Design review of a minibinder against a COQ10 START domain protein

The target was a coenzyme Q-binding protein COQ10 START domain-containing protein from Planctomycetota: MVTVRRGETGRGWLLETDLWVPQQRETVFSLFADAFQLEAITPPWLNFEVITPRPIAIAAGTRIDYRLRLHGIPIRWQSEITVWEPPFRFVDEQRRGPYRWWRHEHVFEELDGGTVCHDRVEYGVPGGWLANRLFVERDVKRIFEYRREVIPRVLEQSVSTRGGRDVSGRA

The starting design was a helical minibinder of 80 residues: PSEEDRRILRMFEELKREAPEEYRAIRRFLFLLWVAGQVDPGSEELRRLKEENRRIVEEGSPAARRLAREVERVMERLLR

Computed backbone of the complex, before any changes:
């Protein structure tokens, strides 16, 4: 379930969600270590594209530029990886984009032979409560609901492809 | 949330029941005006969107006209 509530200071909001997957933590983390995998887990109606050229070696301080469209309006978005602690945790923060602030903490915990993906997003909205209630909360929830649906499928495909191709088929 | 914010939300909720197509149009315009203002406040796209909303002010149902006028005011607040 994806939940959103007011942030602790009474400013902004906190989105939280958890997702259990059967893959090992290192495999799950490797999905996020490739910035281009974000294109596969972002809703298609956003036309989301990573602009920063390959290769991207993610570390603390790495900045990644994206392009997306909201009903025909192009938006440039830049995030910075502010914490990079593989395979346990990372944080990305908006440096340019539509939010007043955006801090997304990802934590990966071993559980019952698989992995729990914890997401915490602290965000602020220009226009405050009204803009959040009318547009932003629903949009952000839909993004993470989509991710919850798609991430298990992407991981299942990645493990199958990697196992059959990665070891025996590549030079 | 301010009393003005709650009033505007109620206006959206009422229009949704009374004229769902006009509700979707005005809500979409407010969203696009907000996004365009965040990305490029001087853009021709923002100006065009403001003009589209103005047409609803002039030609919409009484409830849609009232809300579209509020959208002009809300837009300026959201860009602050």

The site comprised a target helix bearing W129, L130, L134 and F135, the loop around P126, and a hydrophobic patch formed by L70, I73 and I75. The binder's first helix lay against the target helix, its second reached from F135 to the patch, and its fourth touched the target near G127. All structures and binding outcomes here were computed, and none was measured. Mutations always refer to the binder, and the parent is the best design at the time.

L9D/Q38L sharply lowered predicted affinity. No reliable pose emerged. In the parent, L9 had packed on target W129 and R133, and Q38 on target P126. Putting a carboxylate against the tryptophan may have been costly, but the mutations were not tested separately.

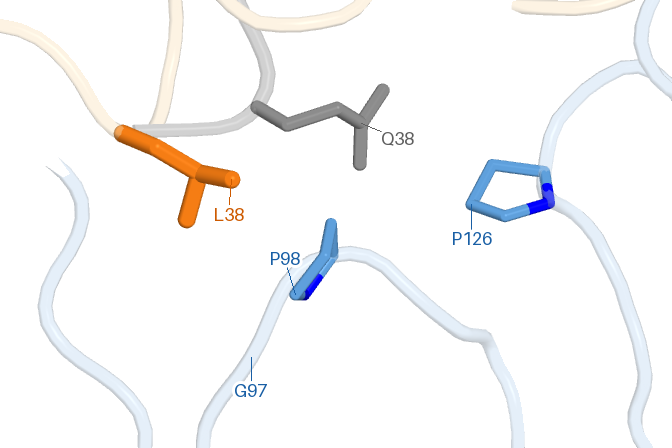
Q38L laid onto the parent's pose near target G97, P98 and P126, with the old side chain gray, the new one orange and target residues blue. Here and below, any dashes link polar atoms that lie close in one sampled model; the text follows the consensus of the predictions, so the two can differ.

With Q38Y alone, predicted affinity fell. The tyrosine left target P126 for G97 and P98 and hydrogen-bonded to the backbones of G97 and R76. Meanwhile binder W34 lost its hydrogen bond to the P126 backbone, and binder L32 and L78 lost packing, so the ring may have fitted only at its neighbors' expense.

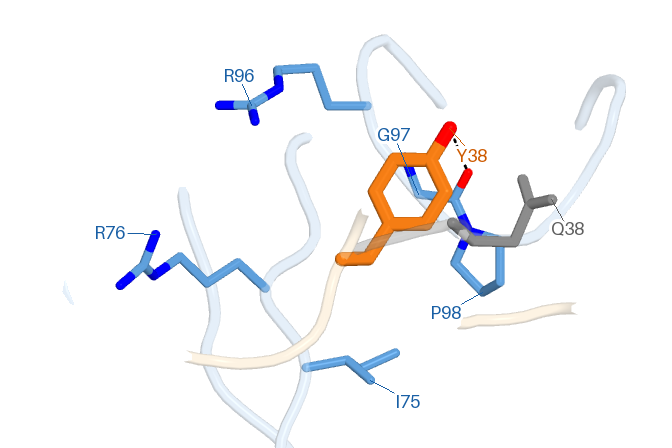
Q38Y near target R76, G97 and P98, with the parent laid onto the new pose.

P1M also reduced predicted affinity. Both residues packed on target W129, so the contacts offered no explanation, although a flexible methionine may cost more to hold still than a rigid proline.

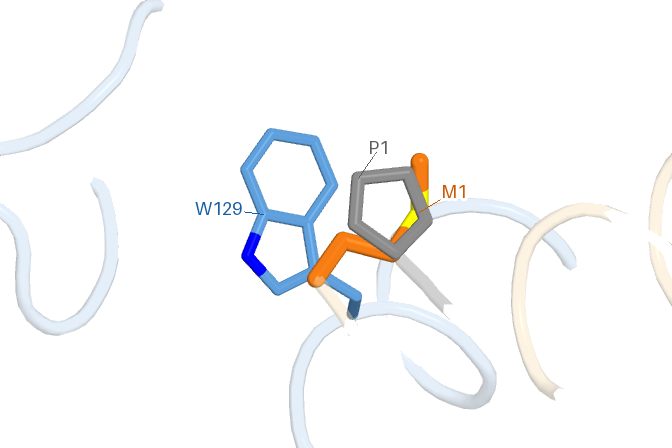
P1M beside target W129.

R28S/L78G left predicted affinity about level, and the parent stayed. S28 gave up the contact with target H71, while G78 traded packing on target G127 and A131 for a backbone hydrogen bond to R100. Binder W34 again lost its bond to P126, so that loss alone need not be damaging.

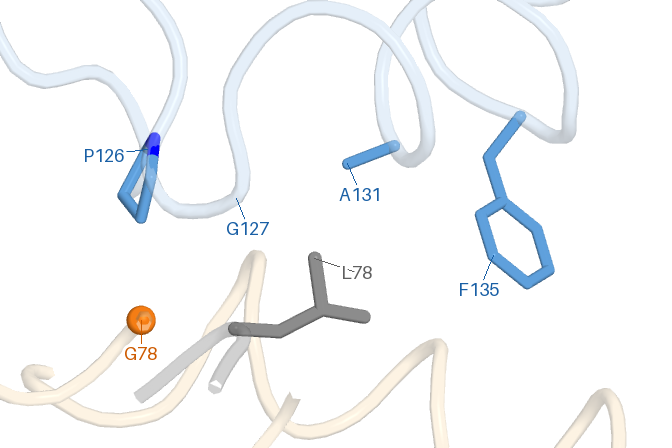
L78G near target P126, G127, A131 and F135.

V74I made no appreciable difference to predicted affinity. The valine had only grazed target L130, and the isoleucine found no lasting contact, suggesting a peripheral position.

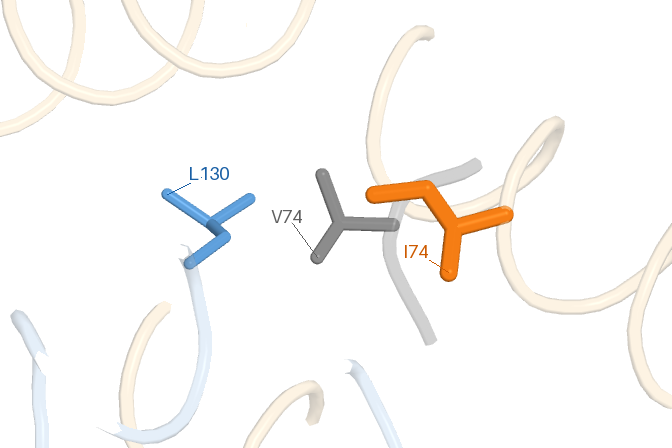
V74I near target L130.

Predicted affinity dropped with F12V/L78T. The smaller V12 still reached target L134, but T78 lost the leucine's packing on target G127 and A131, and the pose shifted. Either reduced hydrophobic cover or a beta-branched residue in the fourth helix could have been responsible.

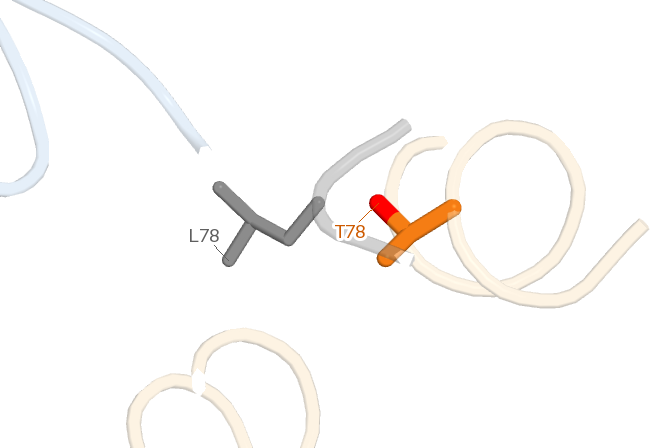
L78T, with the parent laid onto the new pose and no target residue close enough to draw.

P1F/L78M caused a steep fall in predicted affinity. It replaced the residues resting on target W129 and on G127 and A131, and without a dependable pose the cause could not be traced.

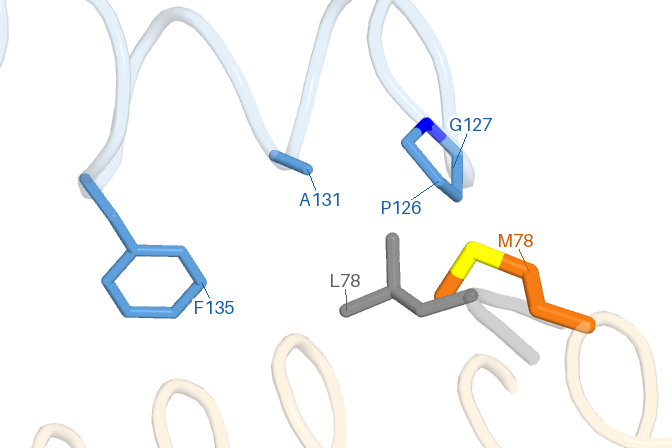
L78M laid onto the parent's pose near target G127, A131 and F135.

For D5E/R27P, predicted affinity fell heavily. D5 had packed on target W129 and L130, and R27 had hydrogen-bonded to the backbone of target L134. The variant had no convincing pose. Proline, which cannot donate that bond and disrupts helices, was the likelier cause.

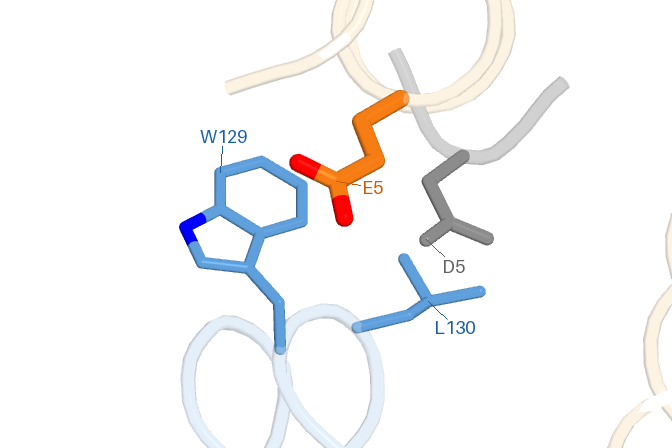
D5E laid onto the parent's pose beside target W129 and L130.

R27Y/V39Q raised predicted affinity and became the parent. Y27 kept the hydrogen bond to target L134, added packing on L134 and F135, and removed a positive charge near target R138. Q39 still packed on target I75 and gained a hydrogen bond to the R76 backbone. Both changes suited a surface of hydrophobic side chains and accessible backbone, and either could have supplied the gain.

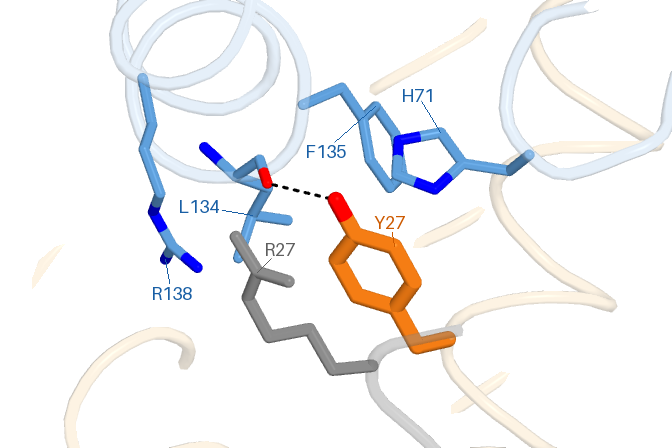
R27Y among target H71, L134, F135 and R138.

P1M/I8L brought a large drop in predicted affinity. M1 and L8 still packed on target W129 and L130 respectively, but binder Y27 and W34 both lost their hydrogen bonds to the target backbone. P1M had already been unfavorable alone, so the share due to I8L was uncertain.

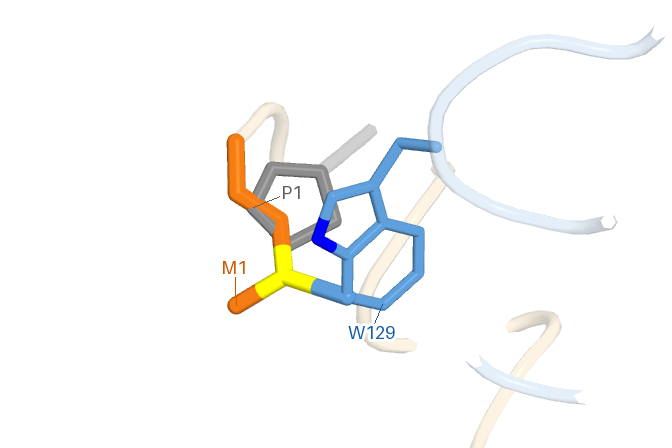
P1M against target W129.

Predicted affinity rose with L30A/L49Y, and both mutations were carried forward. L30 had only brushed target F135 in the parent, whereas A30 packed on it, as did binder M75. Binder D5 and R6 also gained contacts with the target helix, while L78 lost some. The smaller residue may have let F135 settle closer, but Y49, despite making no steady target contact here, could also have contributed.

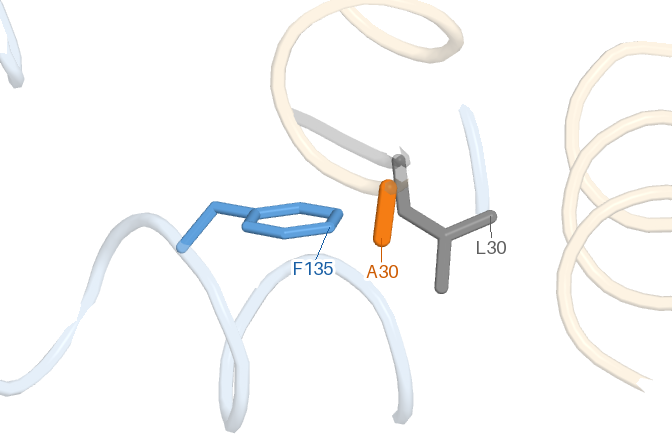
L30A beside target F135.

R28G left predicted affinity essentially unchanged and was not kept. The arginine had only a marginal contact with target H71, so the glycine apparently had little to lose.

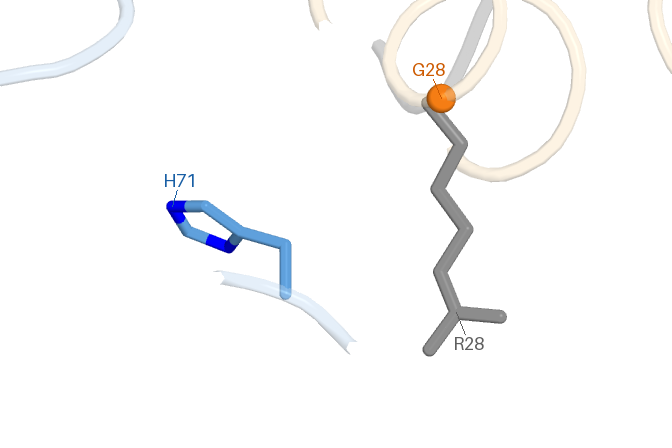
R28G near target H71.

With L9V/L78M, predicted affinity held steady, and the parent stayed. V9 preserved packing on target W129 and R133. M78 packed on target G127, L130 and A131 but lacked the backbone hydrogen bond that L78 now made with G127. This tolerance pointed to P1F as the problem in the earlier pairing, although the parents differed.

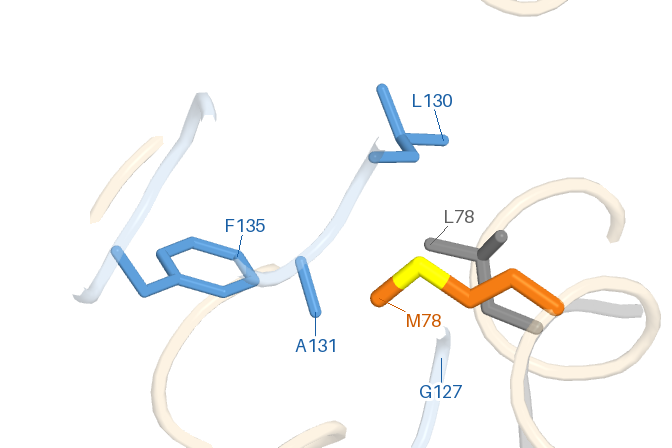
L78M near target G127, L130, A131 and F135.

Y27F/W34Y produced no clear change in predicted affinity and was not adopted. F27 retained only its packing on target F135, so the hydroxyl's bond to L134 appeared dispensable. Y34 lost target P98 and V136 but kept packing on P126, A131 and F135 and the hydrogen bond to P126. Aromatic rings seemed to supply most of what these positions needed.

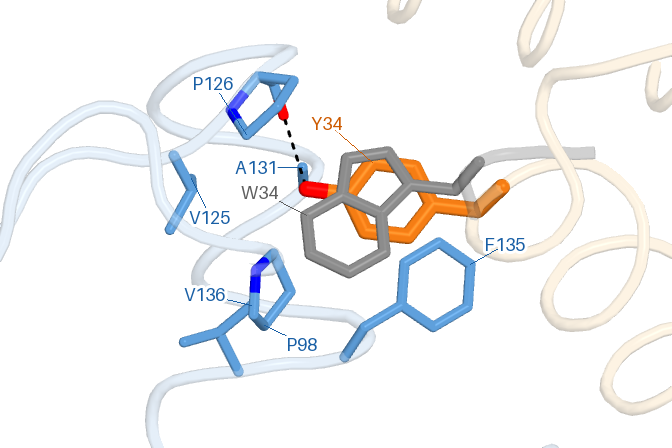
W34Y among target P126, A131, F135 and V136.

Q38Y, tried on the current parent, increased predicted affinity and was carried forward. The glutamine had packed on target P98 and P126. The tyrosine spread over target R76, R96, G97 and P98 and hydrogen-bonded to the R76 backbone. This time binder W34 kept its bond to P126 and added packing on V125, while binder Q39 gained a bond to the backbone of target P74. The intervening mutations, perhaps the adjacent V39Q, had apparently let the ring fit without unsettling its neighbors.

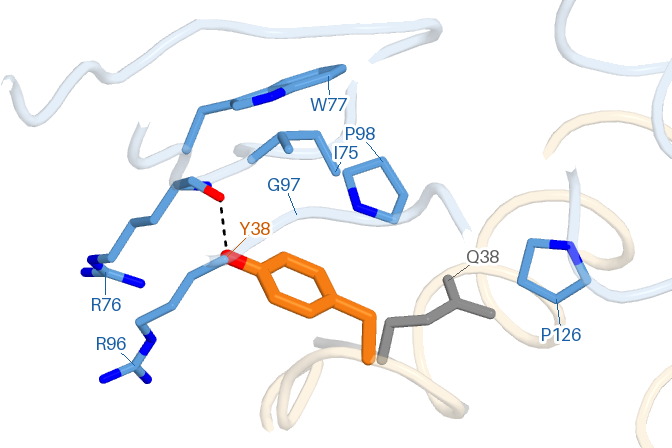
Q38Y among target R76, R96, G97 and P98.

Predicted affinity fell sharply with P1R/W34A. R1 no longer held target W129. W34 had spanned target P98, V125, P126, A131, F135 and V136, but alanine made only faint contacts and lost the hydrogen bond, and the pose moved. Emptying that hydrophobic space probably mattered greatly, though P1R was a confounding change.

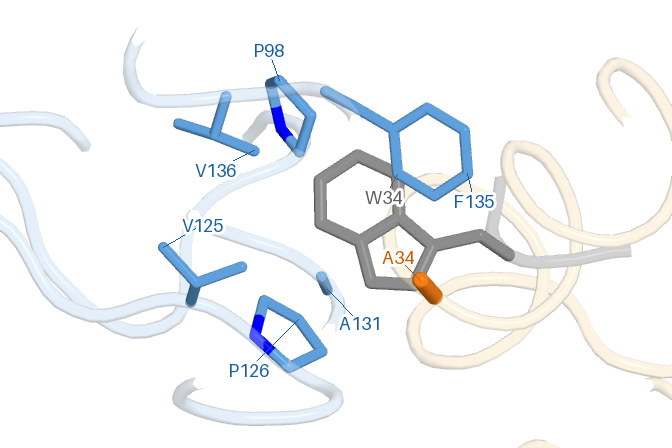
W34A among target V125, P126, A131, F135 and V136.

P1A/L78V lowered predicted affinity. A1 still packed on target W129, but V78 lost the packing on target G127 and L130 and the backbone bond to G127. This echoed the beta-branched threonine, though neither was tested alone.

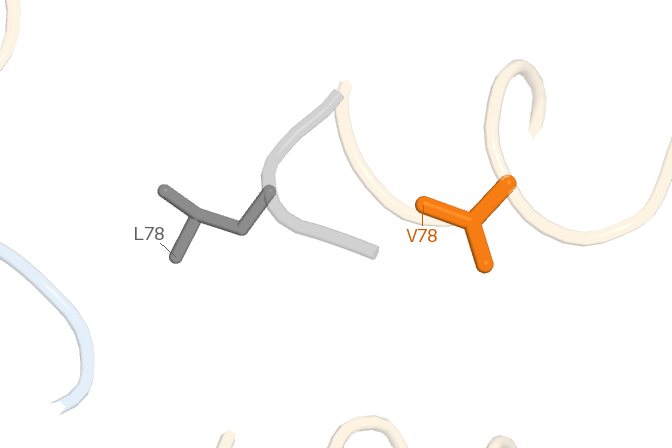
L78V, with the parent laid onto the new pose and no target residue within drawing range.

K16R/M75L led to a fall in predicted affinity. R16 left a positive charge near target R138, as the lysine had, while L75 only grazed target F135, on which methionine had packed. The shorter reach of leucine was a plausible cause.

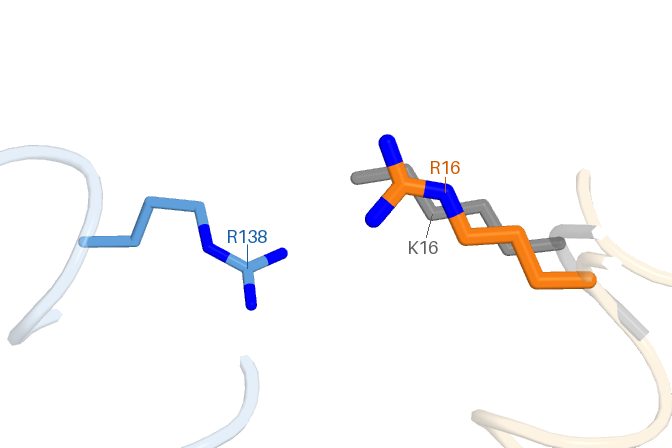
K16R near target R138.

The best design overall carried R27Y/L30A/Q38Y/V39Q/L49Y, with a confidently modelled interface and predicted affinity far above the start: PSEEDRRILRMFEELKREAPEEYRAIYRFAFLLWVAGYQDPGSEELRRYKEENRRIVEEGSPAARRLAREVERVMERLLR

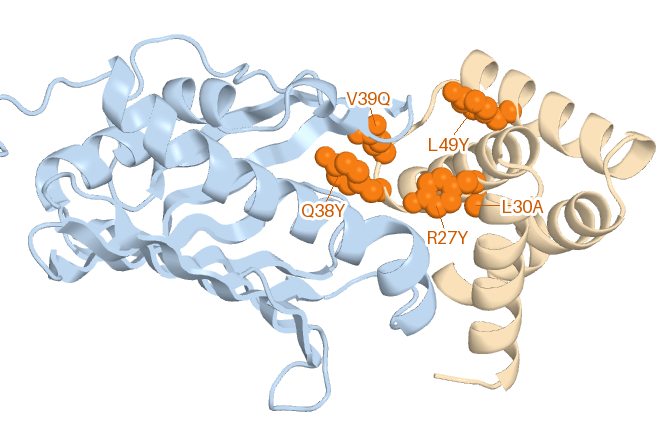
The final complex, with the target pale blue, the binder pale orange and side chains that differ from the start as orange spheres.

The predictions favored an interface carried by the binder's second helix, with hydrophobic cover around target F135 and hydrogen bonds to exposed target backbone. That meant aromatic residues at binder positions 27 and 34, a small residue at 30, and F31, L32 and V35 over the target's L70, I73 and I75 patch, which binder Y49 also reached in the final model. Glutamine at 39 suited the backbone of target P74 and R76, and tyrosine at 38 helped only once the other mutations were present.

Around the target helix, the predictions favored keeping binder P1, since every variant replacing it fared worse, along with hydrophobic residues at 8, 9 and 12, methionine at 75, and leucine or methionine at 78. Binder E13 formed a salt bridge with target R133, whereas K16 remained near the like charge of R138. Positions 28 and 74 were tolerant of the changes tried. On the evidence of paired mutations, the choices to avoid were aspartate at 9, proline at 27, alanine at 34 and beta-branched residues at 78.